The target is a bacterial protein of the GIY-YIG nuclease family, a group named for a conserved sequence motif and known for cutting DNA. The chain modelled here may be one domain of a longer protein.

Target sequence: MSSWFLYLVRTERGALYTGVSTDVQRRLEQHDSGRGAKSLRGAGALRLAFCAEVGERARALSLEARVKRLGKAQKERLVAAQPPPDGLNELLEELSGHRGAASRSADEESS

The binder is a nanobody, a single antibody domain that reaches its target mainly through three loops, CDR1, CDR2 and CDR3. It is numbered sequentially along the chain shown.

Starting binder sequence: EVQLVESGGGVVQPGGSLRLSCVASRIDYRLMTIAWYRQTPGNQRDWLATISLDGDTGYADSVKGRFTVSRDNAKNTVYLQMNSLRPEDTALYYCRDLVKNYWGQGTLVTVSS

Predicted structure:
């Protein structure tokens, strides 16, 4: 029974790409041989920026989707924080809630 | 096969300091993302700190401000500097490479007078 990992890699141009795998080293090697993600082909040297064991496949896919929706600055904050696997949900809520905190209650016209 | 090797454990008085080291058993394996854990008898391993290849770090609240994880990539070594040690820090300390899921054998830290 293999555990799933969430990872981010940085390209030479500085972009952060999000993936999940049961074997991160093999996945990184697949990219180096041209058999990895299409978006990473031609991206130059890759550097692993974040890696966390996240357990079940369903959780890994859910976290991957949430991280992929983050903007570049929010991904950089995740990488800089190096959260533990059980801190990912809290951090992602903070990053997403920060964007939602700008909701306009006062911008609705006065009654 | 690659194994990680911890060293630097020992007996120290409360308030003391220790520095742990983590290396690979094979000279040709570069350490990637390294995490430190500790384990007391009858309990699961608790995450303490992580350091990425680029040097970004994260810490558990229980050790933040007292423990510092660092790396020297020229020596292919990761360190855990432990300051202001307390009796509750007594445990077996492990390093783990998260990319290949490699663990070390553990090094014992005992904090007692």
């Amino acid at each position: 029974m293999s555990s799933w990992f969430l990872y981010l890699v940085r390209t030479e141009r500085g972009a952060l790409y999000t993936g999940v795998s049961t074997d991160v080293q093999r996945r990184l090697e697949q990219h180096d041989s041209g058999r990895g993600a299409k978006s990473l082909r031609g991206a130059g040297a890759l550097r692993l920026a974040f890696c966390a064991e996240v357990g079940e496949r369903a959780r890994a896919l859910s976290l991957e989707a949430r991280v992929k929706r983050l903007g570049k600055a929010q991904k950089e904050r995740l990488v800089a924080a190096q959260p533990p696997p059980d801190g990912l949900n809290e951090l992602l809520e903070e990053l997403s809630g920060h964007r939602g905190a700008a909701s306009r209650s006062a911008d609705e016209e006065s009654s | 096969e690659v194994q990680l090797v911890e060293s630097g454990g020992g007996v120290v008085q409360p308030g003391g300091s220790l520095r742990l080291s983590c290396v690979a058993s094979r000279i040709d394996y570069r350490l990637m993302t390294i995490a430190w854990y500790r384990q007391t008898p009858g309990n699961q391993r608790d995450w303490l700190a992580t350091i990425s290849l680029d040097g970004d770090t994260g810490y558990a609240d229980s050790v933040k401000g007292r423990f510092t994880v660092s790396r020297d990539n020229a020596k292919n070594t990761v360190y855990l500097q432990m300051n202001s040690l307390r009796p509750e820090d007594t445990a077996l300390y492990y390093c783990r490479d998260l990319v290949k899921n490699y663990w070390g054998q553990g090094t014992l830290v005992t904090v007692s007078s």

The site on the target mixes greasy and charged surface. Strand residues F5, L48, F50 and C51 and helix residues V24 and L28 offer hydrophobic contact. Around them lie the basic R10 and R47 and the acidic D32 and E53. A further patch, V79, A80, A81, Q82 and P84, is mostly small or uncharged.

The starting binder, which is the first baseline, meets this site with CDR2, CDR3 and one framework residue. In CDR2, D54 forms a salt bridge with target R47, and D56 rests against target A80 and Q82. In CDR3, R96 forms a salt bridge with target E53, L98 contacts C51, V99 contacts V24, Q25 and L48, K100 contacts Q25, and N101 contacts F5. Framework W47 covers target P84. Structures and binding effects alike are the output of a prediction model; nothing here has been measured in a laboratory.

The first candidate carries one replacement, R to A at position 96 in CDR3. It is a far poorer predicted binder, so the baseline stands. In the baseline, R96 pairs its positive charge with the negative charge of target E53. Alanine has no charge and almost no reach, and the model no longer finds a dependable placement for the binder. The likely reason is that E53 is left without its partner.

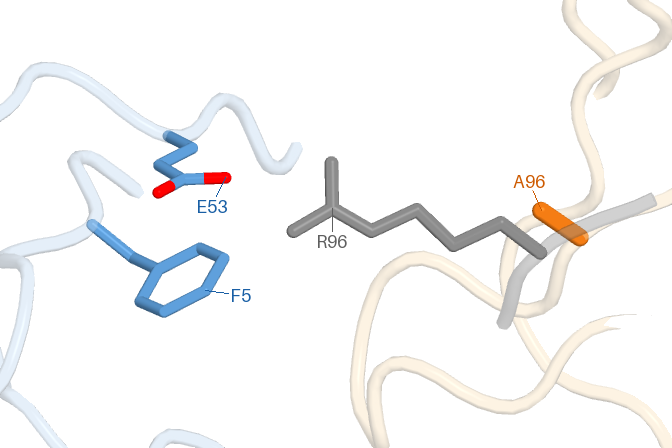
R to A at position 96, with the old side chain in gray, the new one in orange and target residues F5 and E53 in blue. Dashes in these pictures mark polar contacts in a single prediction; the discussion ignores those that don't recur across predictions.

The next candidate pairs D to K at position 56 in CDR2 with V to I at position 99 in CDR3. Predicted binding is greatly reduced, and neither replacement is kept. D56 had been lying against target A80 and Q82, and V99 against V24, Q25 and L48; with both changed, the binding arrangement becomes uncertain. Lysine reverses the charge at 56, while isoleucine only adds a little bulk at 99, so the charge reversal may be the heavier change. The pair cannot settle that.

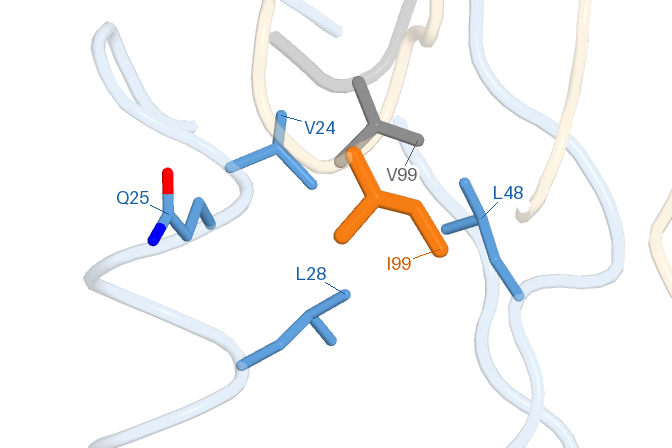
V to I at position 99, shown with target residues V24, Q25, L28 and L48.

T to R at position 57 in CDR2 now comes together with L to V at position 98 in CDR3. This candidate strongly underperforms the baseline in silico and is set aside. T57 only grazes target A80, A81 and Q82, whereas L98 sits against C51. The model gives no trustworthy pose for the double variant. Arginine brings a long, charged chain to a mostly small, uncharged patch, which may be part of the trouble, but the shorter valine could matter as well.

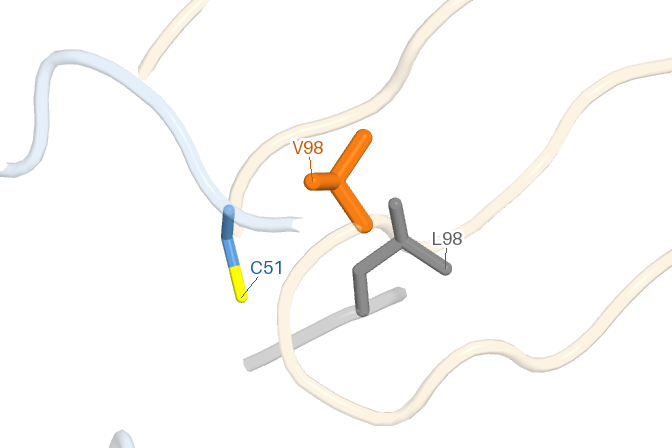
L to V at position 98, shown with target residue C51.

Two replacements follow, T to I at position 33 in CDR1 and S to T at position 52 in CDR2. The candidate is a better predicted binder, and both are carried forward into a new baseline. T33 had only light contact with target L48 and C51, while I33 sits firmly against L48, F50 and C51. S52 had brushed A49 and Q82, and T52 now rests on Q82. A plausible reason is that isoleucine offers these hydrophobic strand residues a larger greasy surface, though the share owed to each replacement is unknown.

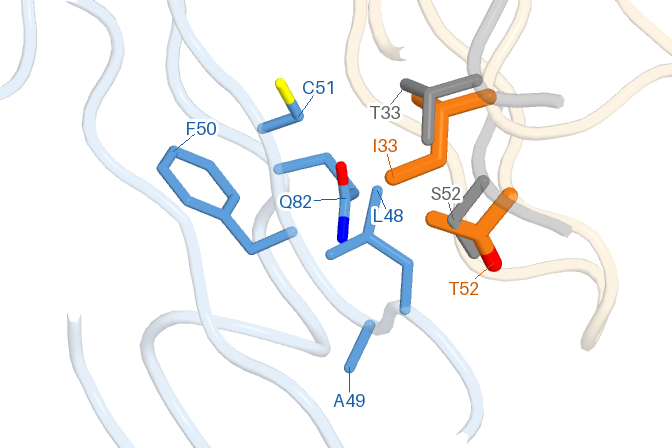
T to I at position 33 and S to T at position 52, shown with target residues L48, A49, F50, C51 and Q82.

On this baseline, D to G at position 54 in CDR2 is combined with V to L at position 99 in CDR3. The combination is predicted to be deleterious, and the baseline is retained. G54 has no side chain to hold target R47, so the salt bridge disappears and only a light touch remains. L99, meanwhile, extends its contact from L48 alone to V24, Q25 and L48. The lost charge pair probably outweighs the added greasy contact, although the two effects are not separated.

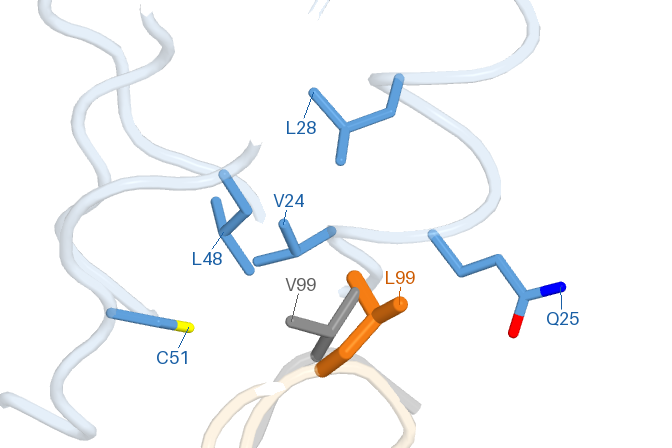
V to L at position 99, shown with target residues V24, Q25, L28, L48 and C51.

V to L at position 99 returns, this time beside L to A at position 98, also in CDR3. Predicted binding is essentially unchanged, and neither replacement is adopted. A98 keeps only faint contact with target F5 and C51, while L99 reaches V24, L48 and C51. Elsewhere, R30 gains a salt bridge with target D32 and a backbone-to-backbone hydrogen bond with L48, and L31 meets L28. Against that, D56 loses Q82 and K100 loses Q25. These gains and losses may roughly cancel.

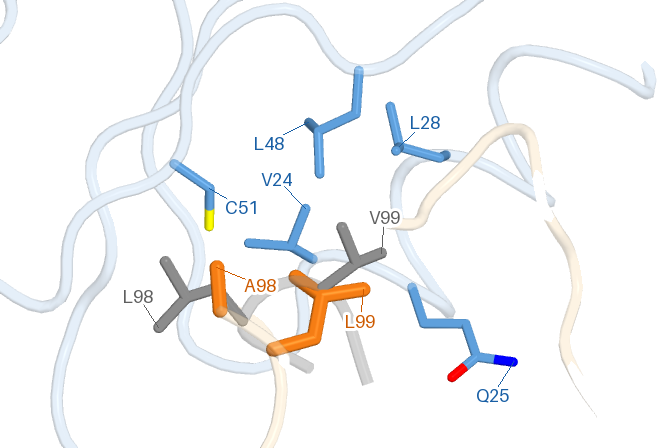
V to L at position 99 and L to A at position 98, shown with target residues V24, Q25, L28, L48 and C51.

Another pair joins G to S at position 58 in CDR2 with L to I at position 98 in CDR3. In silico it falls far short of the baseline, which remains in place. The local contacts look richer: S58 hydrogen-bonds through its side chain to the backbone of target Q82, and I98 touches F5 as well as C51. The contacts therefore do not explain the result, and nothing shows which replacement is responsible.

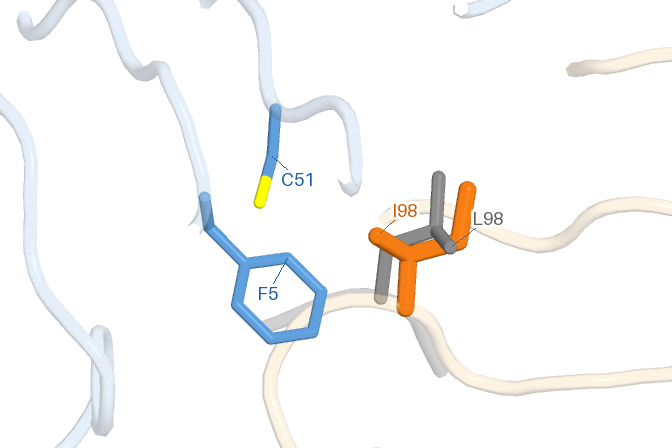
L to I at position 98, shown with target residues F5 and C51.

A single replacement comes next, D to Q at position 54 in CDR2. It is a far poorer predicted binder and is not kept. Glutamine still lies against target R47, but it is neutral, so the salt bridge made by D54 is gone, and the whole binder settles differently on the target. Contact with R47 without an opposite charge seems not to be enough for this side chain.

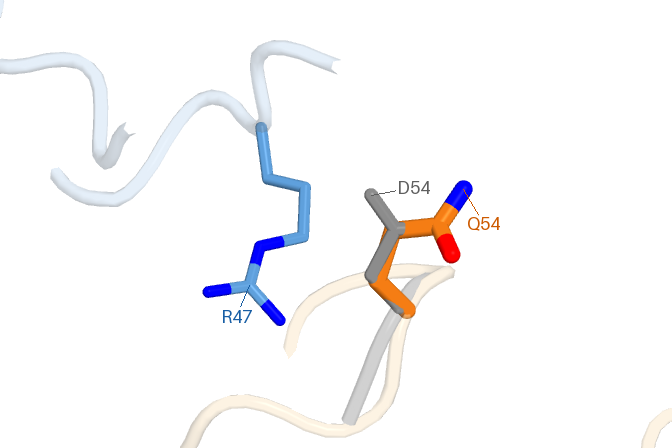
D to Q at position 54, with the old binder laid onto the new pose and target residue R47 drawn.

T to N at position 52 in CDR2 is tested alone. Predicted binding is improved, and N52 becomes part of the baseline. T52 had rested on target Q82; N52 keeps that contact and adds a side-chain hydrogen bond to the backbone of A49. Because nothing else changes, the gain belongs to this replacement, and the polar amide of asparagine is the probable reason.

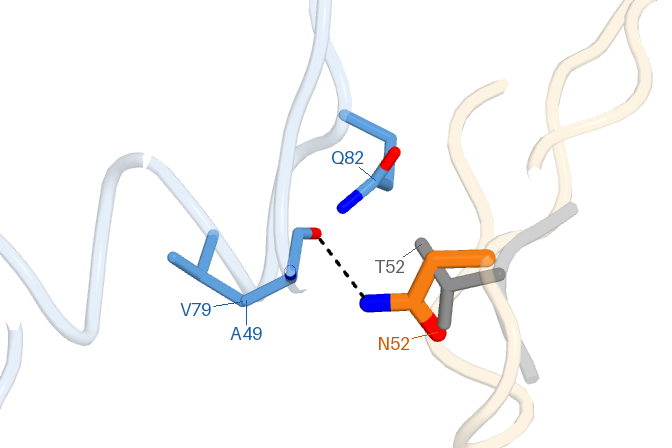
T to N at position 52, shown with target residues A49, V79 and Q82.

D to F at position 56 in CDR2 is the sole change in the following candidate. It is predicted to be neutral, so D56 stays. The aspartate touches target V79, A80 and Q82; the phenylalanine keeps V79 and A80 but gives up Q82. Its aromatic surface suits the two hydrophobic residues, which may make up for the lost polar neighbor.

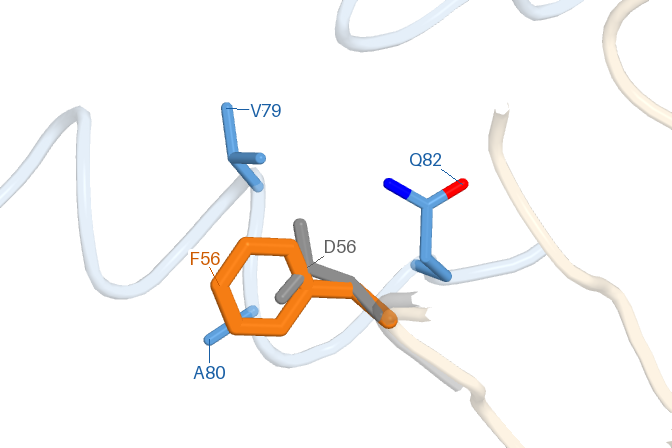
D to F at position 56, shown with target residues V79, A80 and Q82.

Position 54 is visited again, now with D to Y. The candidate matches the baseline in silico, without surpassing it, and D54 is retained. The salt bridge with target R47 is lost, yet Y54 spreads over R10, R47 and A49 and hydrogen-bonds to R10. A large aromatic ring with a polar hydroxyl can apparently stand in for the missing charge here, where the smaller, neutral glutamine does not.

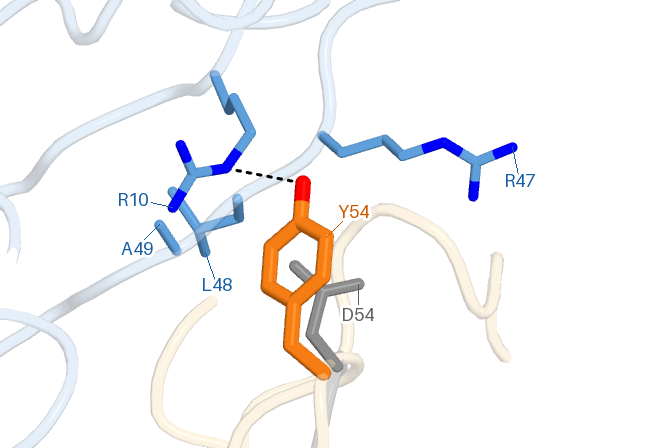
D to Y at position 54, shown with target residues R10, R47, L48 and A49.

N to Y at position 52 in CDR2 is paired with V to F at position 99 in CDR3. This is a far poorer predicted binder, and both are dropped. N52 had been bonding to the backbone of target A49 and resting on Q82, while V99 sat among V24, L48 and C51. The model cannot place the variant reliably. Two much larger aromatic side chains may simply be too bulky for these spots, but either one could be at fault.

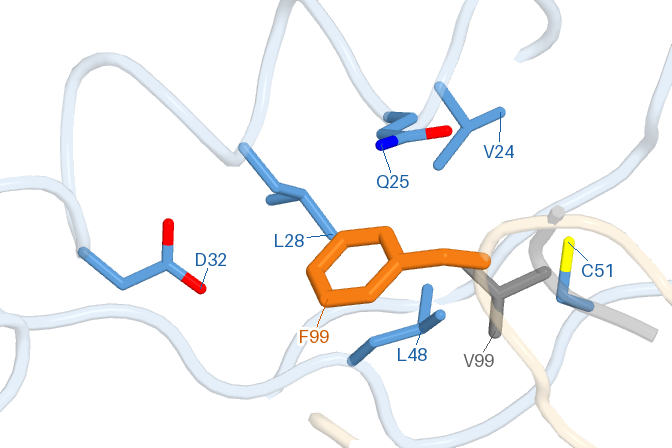
V to F at position 99, shown with target residues V24, Q25, L28, D32, L48 and C51.

The same two positions change once more, with N to D at 52 and V to E at 99. Predicted binding drops sharply, and the baseline is untouched. No reliable arrangement survives to show what replaces the N52 bond to target A49 or the V99 contacts with V24, L48 and C51. Both replacements add negative charge, and a charged glutamate is an unlikely match for those greasy neighbors. The effect of D52 alone remains unknown.

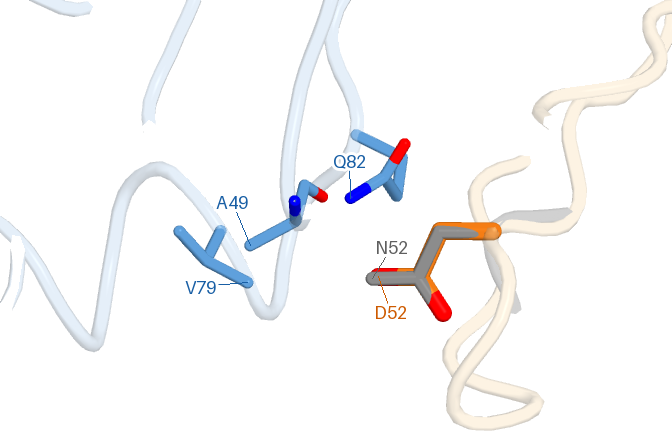
N to D at position 52, with the variant laid onto the earlier design's pose and target residues A49, V79 and Q82 drawn.

L to F at position 31 in CDR1 is joined by L to P at position 53 in CDR2. Together they are predicted to be beneficial, and both enter the baseline. L31 had no steady contact with the target, whereas F31 covers L28, D32 and L46. L53 had touched R47 and hydrogen-bonded to it through its own backbone; P53 gives that up and rests on L48. Nearby, R30 gains a salt bridge with D32 and hydrogen bonds to the backbones of L46 and L48, while V99 loses L48. The aromatic surface of F31 probably helps, but the improvement belongs to the pair.

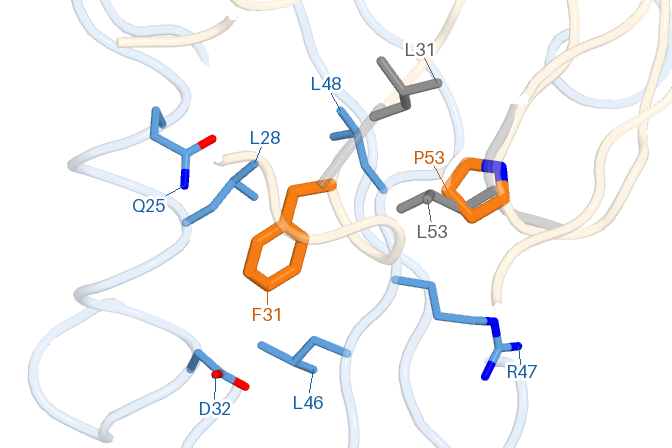
L to F at position 31 and L to P at position 53, with the old binder laid onto the new pose and target residues Q25, L28, D32, L46, R47 and L48 drawn.

From this baseline, F to W at position 31 in CDR1 is combined with N to R at position 52 in CDR2. The candidate underperforms by a wide margin in silico, and F31 and N52 remain. The model loses a dependable pose, and with it the contacts of F31 with target L28, D32 and L46 and the bond from N52 to A49. Arginine is longer than asparagine and charged, which may disturb the fit at 52; the larger ring at 31 may contribute too.

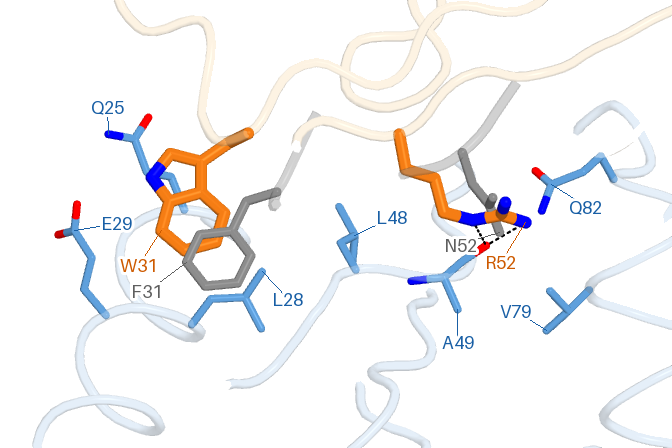
F to W at position 31 and N to R at position 52, shown with target residues Q25, L28, E29, L48, A49, V79 and Q82.

L to F at position 98 in CDR3 stands alone in the next candidate. Predicted binding is unchanged, and L98 is kept. In this baseline L98 only skims target F5 and C51, while F98 turns to P85. One modest hydrophobic contact seems to be exchanged for another.

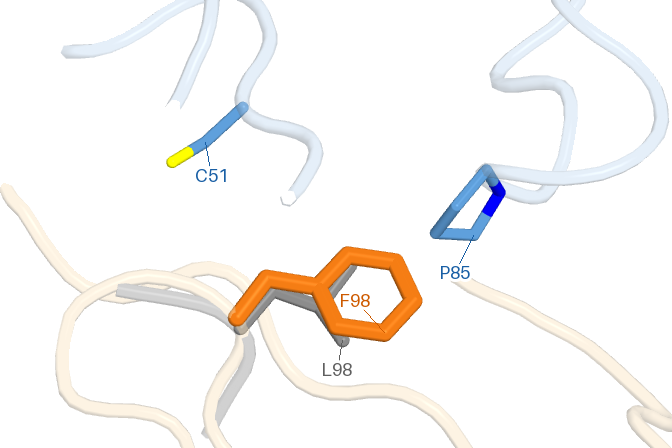
L to F at position 98, shown with target residues C51 and P85.

That was the last candidate. The overall best is the baseline carrying F31, I33, N52 and P53, and it is a far better predicted binder than the starting design, with a confident modelled interface.

Final binder sequence: EVQLVESGGGVVQPGGSLRLSCVASRIDYRFMIIAWYRQTPGNQRDWLATINPDGDTGYADSVKGRFTVSRDNAKNTVYLQMNSLRPEDTALYYCRDLVKNYWGQGTLVTVSS

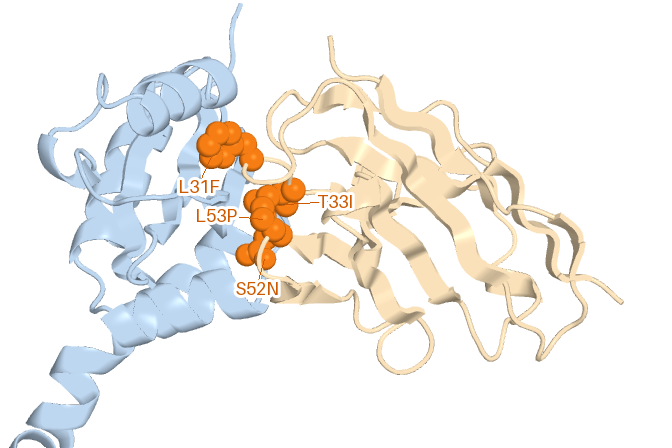
The whole final complex, with the target in pale blue, the binder in pale orange and the side chains that differ from the start as orange spheres.

What this target wants, as far as the predictions favor anything, is a hydrophobic center held in place by well-matched charges. At position 96, keep the arginine that pairs with target E53; removing it alone is heavily penalized. At 54, an acid facing R10 and R47 is favored. Tyrosine is an equal alternative, glutamine is not, and glycine was poorer in a pair.

CDR1 should bring greasy side chains. I33 against target L48 and F50, and F31 against L28, D32 and L46, both arrived in improved pairs, so their separate worth is unproven. R30 beside them pairs with D32. Position 52 favors a small polar side chain, and asparagine, bonding to the backbone of A49, has the clearest support. Tyrosine, aspartate and arginine there all appeared in failing pairs and are best treated with caution. P53 is worth keeping alongside F31.

At 99, a modest hydrophobic side chain such as valine suits V24, Q25 and C51. Leucine was tolerated in one pair, while isoleucine, phenylalanine and glutamate came only in pairs that fared far worse. Position 98 is more forgiving: phenylalanine alone is neutral, as is alanine paired with L99, though valine and isoleucine sat in poor pairs. At 56, aspartate and phenylalanine are equivalent, and lysine is a doubtful choice. Above all, the predictions advise against giving up the charge pair with E53, and against placing bulk or charge at 52 and 99 without testing each change alone.